Target, an EF-hand domain-containing protein from Carpediemonas membranifera: MTVISTAEFDELENQIREMINEGGRAKALELWNRFDYNGSGQLSLAEIDKQITEEFPLLNNTDALIRAFYFTTVGCMDTEAYKKAQGEDAYVQKNEFMKLLRNIFYFNKLWSVFDEIDTDDDRRVSVDEFVAGTDECGLELSPEEAAAKFEEIDTNGGGMILFSEFVQFVADSKIQVD

Starting binder, a 72-residue minibinder: QRRRRRERRERRRKFMMKMFGFVLILAAALLKKNKGSGNVAEARKKAKSLIKFSRKWMKYWKKDDDDDDDLQ

The site is a largely helical, hydrophobic surface with charged margins. The binder's first helix runs from target F71 past F166 to F130, its second lies along target Y106 and C137, and its acidic tail ends near target W32. All structures here are computed, and every verdict on binding comes from a prediction, not a measurement. Each variant carries two binder substitutions and is compared with the reference, the best design so far.

## Variant 1: F22W and D68Y

F22, in the first helix, rests on target F166, while the backbone of tail residue D68 hydrogen-bonds to target R25. By the model's reckoning, the variant binds about as well as the starting design, which remains the reference. W22 spreads onto target I153, I161, E165 and F169, but Y68 gives up the hydrogen bond. Gain and loss may cancel.

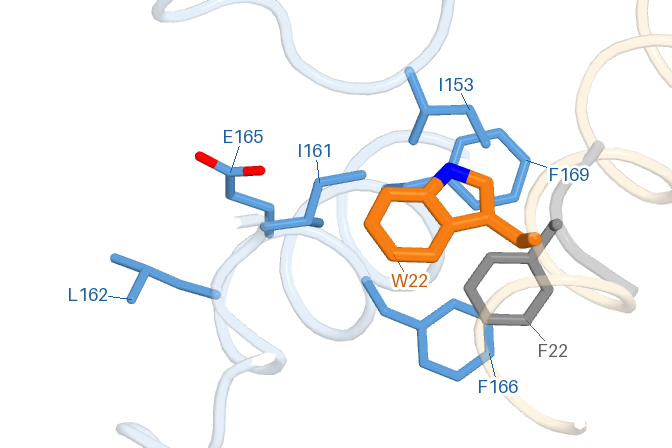
F22W near target I153, F166 and F169, with the old side chain gray, the new one orange and target residues blue. These views use one predicted model apiece and draw its polar contacts as dashes; only those that persist from model to model count as bonds in the text.

## Variant 2: R12L and A47M

R12, in the first helix, hydrogen-bonds to the target backbone at F71, T72 and G75. A47, in the second, grazes target C137. Together the substitutions greatly harm predicted binding and are dropped. No reliable pose emerges, so explanations are tentative: leucine's side chain cannot donate hydrogen bonds, and methionine may crowd its neighbors.

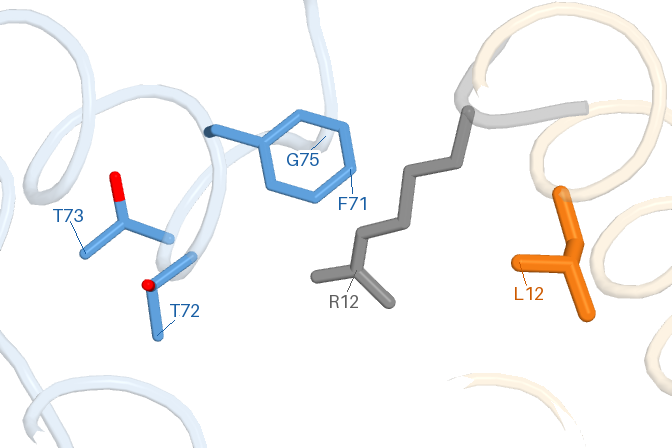
R12L beside target F71, T72 and G75.

## Variant 3: R11H and I25F

In the first helix, R11 brushes target V74 to C76, and I25 nestles among target F130, F150, I153 and I161. The computed outcome is a binder likely on par with the reference, which stays. H11 finds no lasting partner, and F25 exchanges the cluster for target V125, suggesting some latitude at position 25.

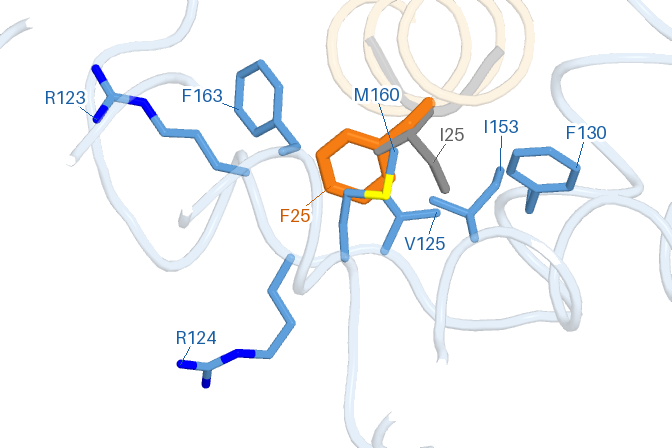
I25F among target V125, F130 and I153.

## Variant 4: R8K and G21P

R8 forms salt bridges with target D89 and E96 and a hydrogen bond to the T73 backbone. G21, midway along the same helix, hardly reaches target I153. Modeling suggests that the binder gains affinity, and this variant becomes the reference. K8 preserves arginine's interactions, while P21 packs against I153. Proline often disrupts helices, but here its added nonpolar surface may help.

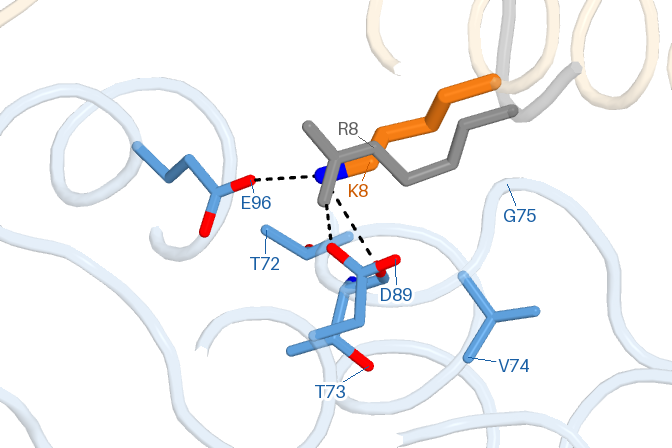
R8K with target T73, D89 and E96.

## Variant 5: F22I and N34Y

F22 lies against target F166, and N34, late in the first helix, scarcely meets target E116. The model rates this variant a stronger binder, and both substitutions are carried forward. I22 contacts target I153, F166 and F169, while Y34 leans on E116 and hydrogen-bonds to it. Tryptophan also broadened contact at position 22 without a net gain, so tyrosine's polar interaction may contribute.

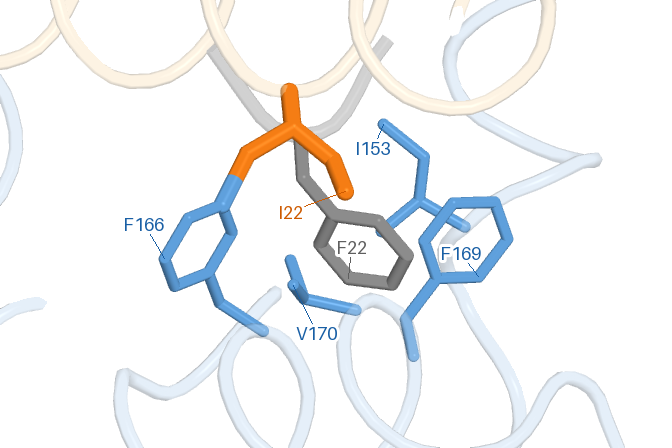
F22I with target I153, F166 and F169.

## Variant 6: L26M and K46L

L26, in the first helix, sits on target V113 and F114. K46, in the second, pairs with target E116. The change hurts predicted binding and is not kept. M26 reaches additional hydrophobic residues, and L46 touches target T6 and V113, but the salt bridge is gone. Its loss may outweigh the extra packing.

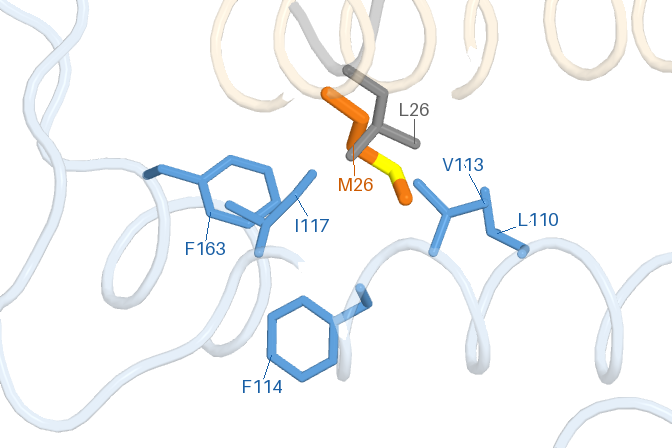
L26M among target L110, V113, F114, I117 and F163.

## Variant 7: K45R and K56R

In the second helix, K45 has no persistent partner, and K56 lies near the like charge of target R17. The prediction is much looser binding, so the reference stands. R45 remains unengaged, and R56 gains a salt bridge to target E13 while staying near R17. These local contacts do not explain the drop, though farther away binder K8 loses target D89.

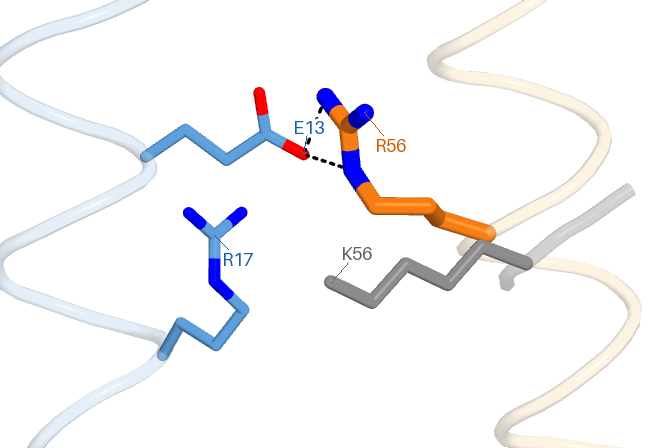
K56R near target E13 and R17.

## Variant 8: K48E and S54A

Along the second helix, K48 lies against target C137, and S54 hydrogen-bonds to target Y106. Upon substitution, the modeled binder loses much of its affinity, and the variant is discarded. E48 only skims C137 and brings negative charge near target E136, while A54 lacks the hydroxyl that engaged Y106. Either could be costly.

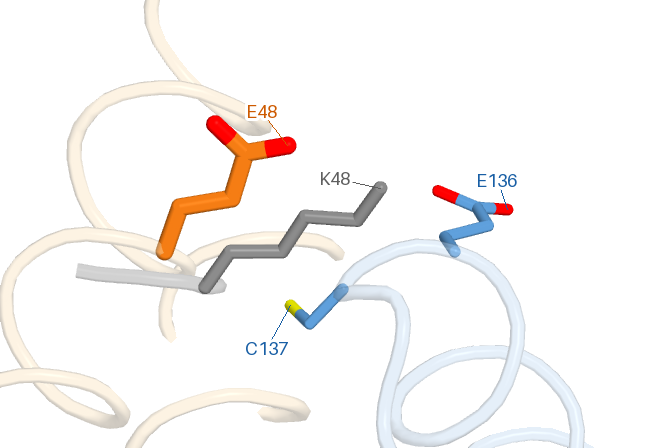
K48E beside target E136 and C137.

## Variant 9: L24I and L31K

In the first helix, L24 contacts target F130, T134 and L139, and L31 covers target G133. By the model's estimate, this variant is far weaker than the reference, which is retained. I24 no longer reaches L139, and K31 trades its packing for a salt bridge with target E136. An exposed ion pair may be poor compensation for lost nonpolar contact.

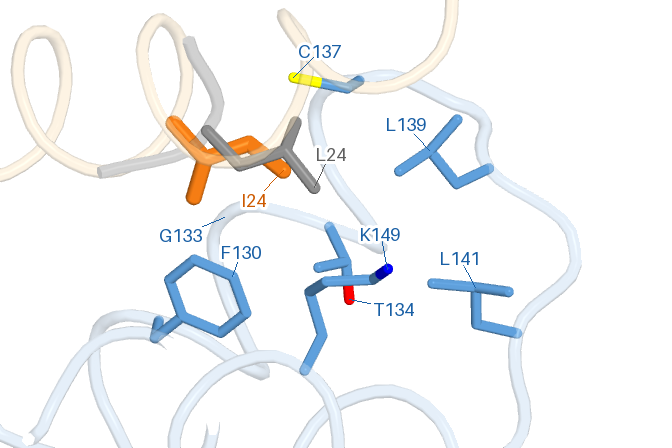
L24I near target F130, T134 and L139.

## Variant 10: F15V and V23A

F15, in the first helix, spans target F71, M77, F107 and V170. V23 lightly touches target Y106 and L110. The pair weakens predicted binding and is set aside. A23 remains marginal, while V15 keeps only F71, probably because valine is too short to fill the space the ring occupied.

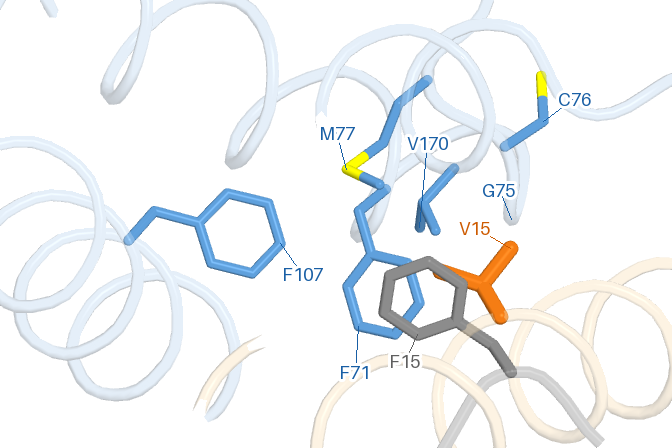
F15V among target F71, M77, F107 and V170.

## Variant 11: R12Q and S54H

R12 hydrogen-bonds to the target backbone around F71, and S54 to target Y106. The computed result is a likely tighter binder, which becomes the reference. Q12 keeps the bonds to target F71 and T72, loses the one to G75 and adds one to K99. H54 still bonds to Y106. Alongside the leucine and alanine variants, this suggests that hydrogen bonding matters at these positions and that position 12 needs no charge.

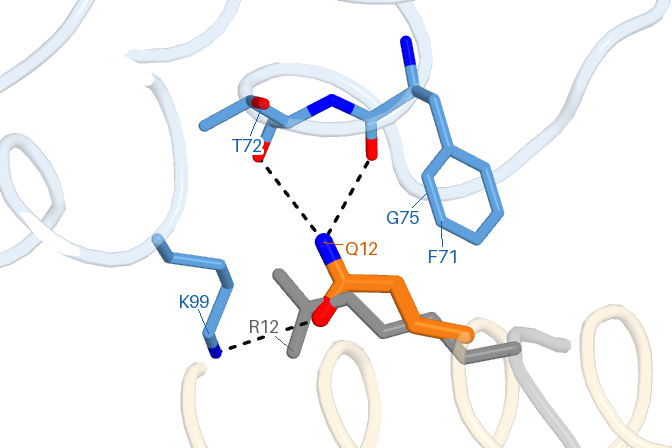
R12Q with target F71, T72, G75 and K99.

## Variant 12: I25A and L26M

I25 occupies the cluster around target F130 and F150, and L26 now contacts target F114 and F163. Modeling indicates a loss of affinity, and neither substitution is adopted. A25 retains only F130, while M26 leaves F163 for target L110, V113 and I117. Reduced packing is a plausible cause, but the two effects cannot be separated.

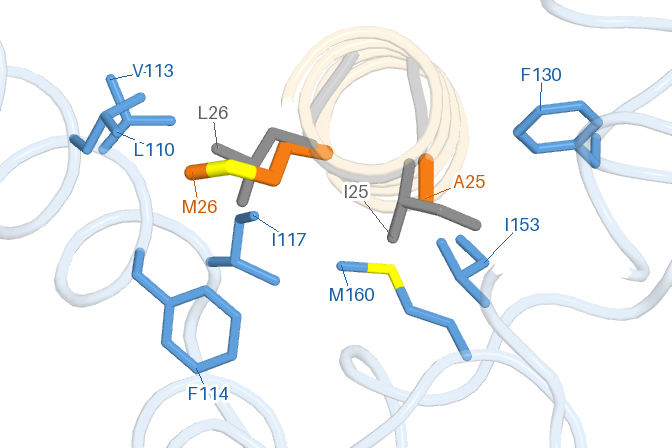
I25A and L26M near target V113, F114, F130 and I153.

## Variant 13: L26M and K48R

L26 rests on target F114 and F163, and K48 on target C137. The model judges this variant as good a binder as the reference, which stays. M26 again shifts away from F163, while R48 keeps C137 and hydrogen-bonds to the target E136 backbone. Both may be neutral, or arginine may offset a small cost.

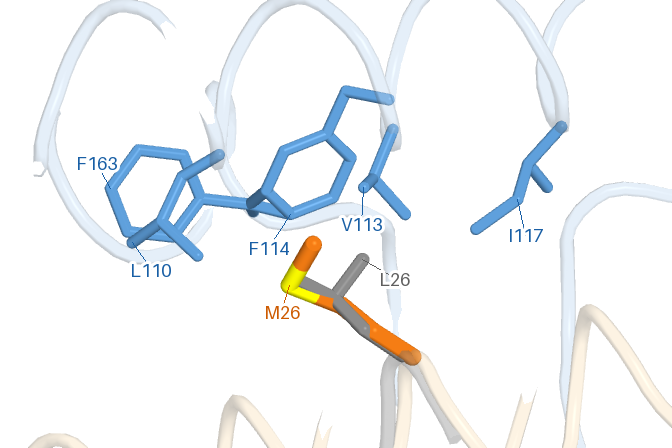
L26M beside target L110, V113, F114 and F163.

## Variant 14: L26M and F53L

L26M is now paired with a change at F53, in the second helix, whose ring lies on target F105, Y106 and K109. This combination lowers predicted affinity and is dropped. M26 contacts target L110, V113, F114 and F166, and L53 keeps the ring's partners. Because the preceding variant tolerates methionine, suspicion falls on leucine, which may cover this surface less fully.

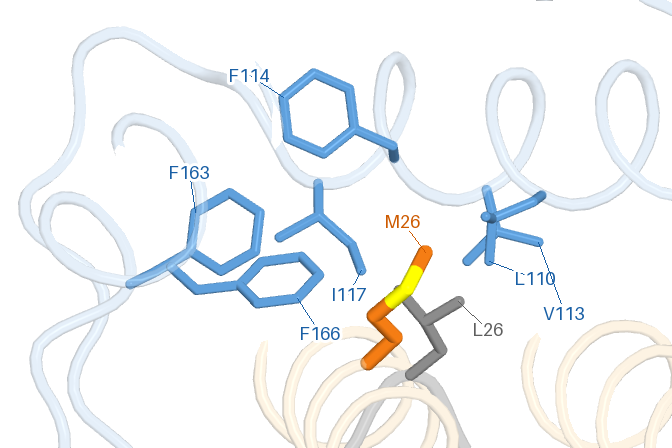
L26M with target L110, V113, F114 and F166.

## Variant 15: K48R and F53L

K48 touches target C137, and F53 the patch around target Y106. The forecast is a far looser binder, leaving the reference in place. R48 adds hydrogen bonds to the target backbone at E136 and C137, and L53 again keeps its neighbors. The contacts do not account for so large a decline, but F53L is common to this setback and the previous one.

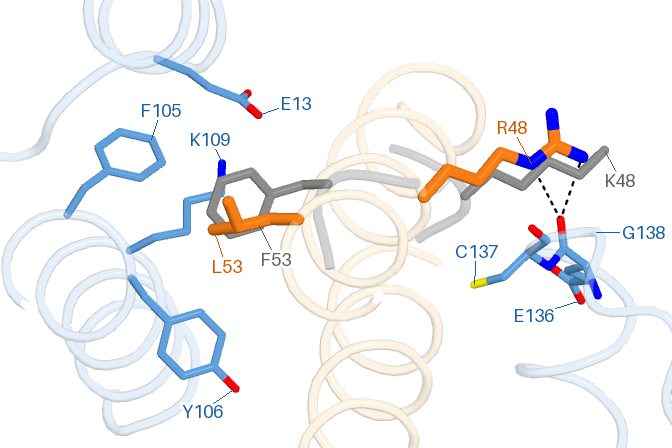
K48R and F53L with target F105, Y106, K109, E136 and C137.

## Variant 16: I25A and K48R

I25 is surrounded by target F130, F150, I153 and I161, and K48 borders target C137. In the model, the binder retains its affinity, and the reference is unchanged. A25 touches only F130, while R48 bonds to the target E136 backbone. Filling the cluster thus appears dispensable here, although arginine may mask a penalty.

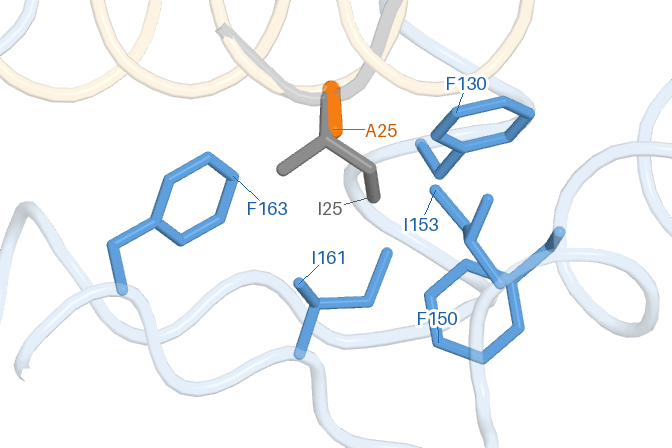
I25A among target F130, F150, I153 and I161.

## What the target wants

The best design is variant 11, which carries R8K, R12Q, G21P, F22I, N34Y and S54H and is predicted to bind far better than the start.

Final binder: QRRRRREKRERQRKFMMKMFPIVLILAAALLKKYKGSGNVAEARKKAKSLIKFHRKWMKYWKKDDDDDDDLQ

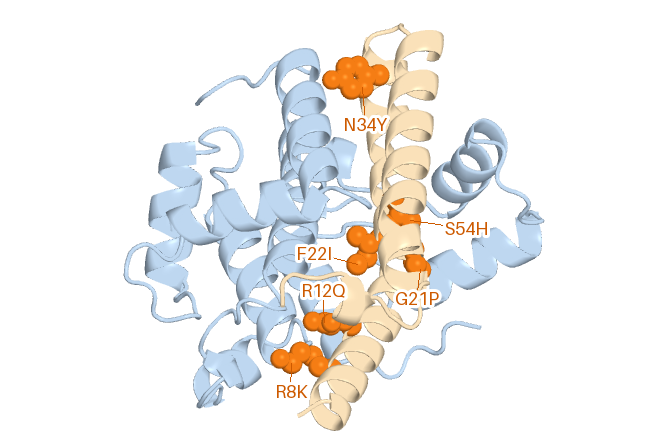
The final complex, with the target pale blue, the binder pale orange and side chains that differ from the start as orange spheres.

Because substitutions come in pairs, individual preferences remain inferences. The predictions favor a hydrophobic first helix: a large ring at binder position 15 against target F71 and F107, proline at 21 against target I153, isoleucine at 22 against target F166, and leucines at 24 and 31 near target F130 and G133. Positions 25 and 26 allow some variation without a demonstrated gain. On the second helix, phenylalanine appears preferable to leucine at 53.

Around this core, the predictions favor hydrogen-bonding side chains: glutamine at 12 for the target backbone, tyrosine at 34 for target E116, and histidine at 54 for target Y106. Lysines at 8 and 46 complement target D89, E96 and E116, and position 48 accepts lysine or arginine. In the final model, binder W57 and W61 also pack around target R102, and L71 against target W32, although these positions are untested.

The predictions argue against shrinking F15 or F53, removing the polar groups at 12, 46 or 54, placing an acid at 48, or trading nonpolar packing at 31 for charge. Even the conservative pair K45R and K56R fares badly, so neither chemical similarity nor an added salt bridge guarantees better predicted binding.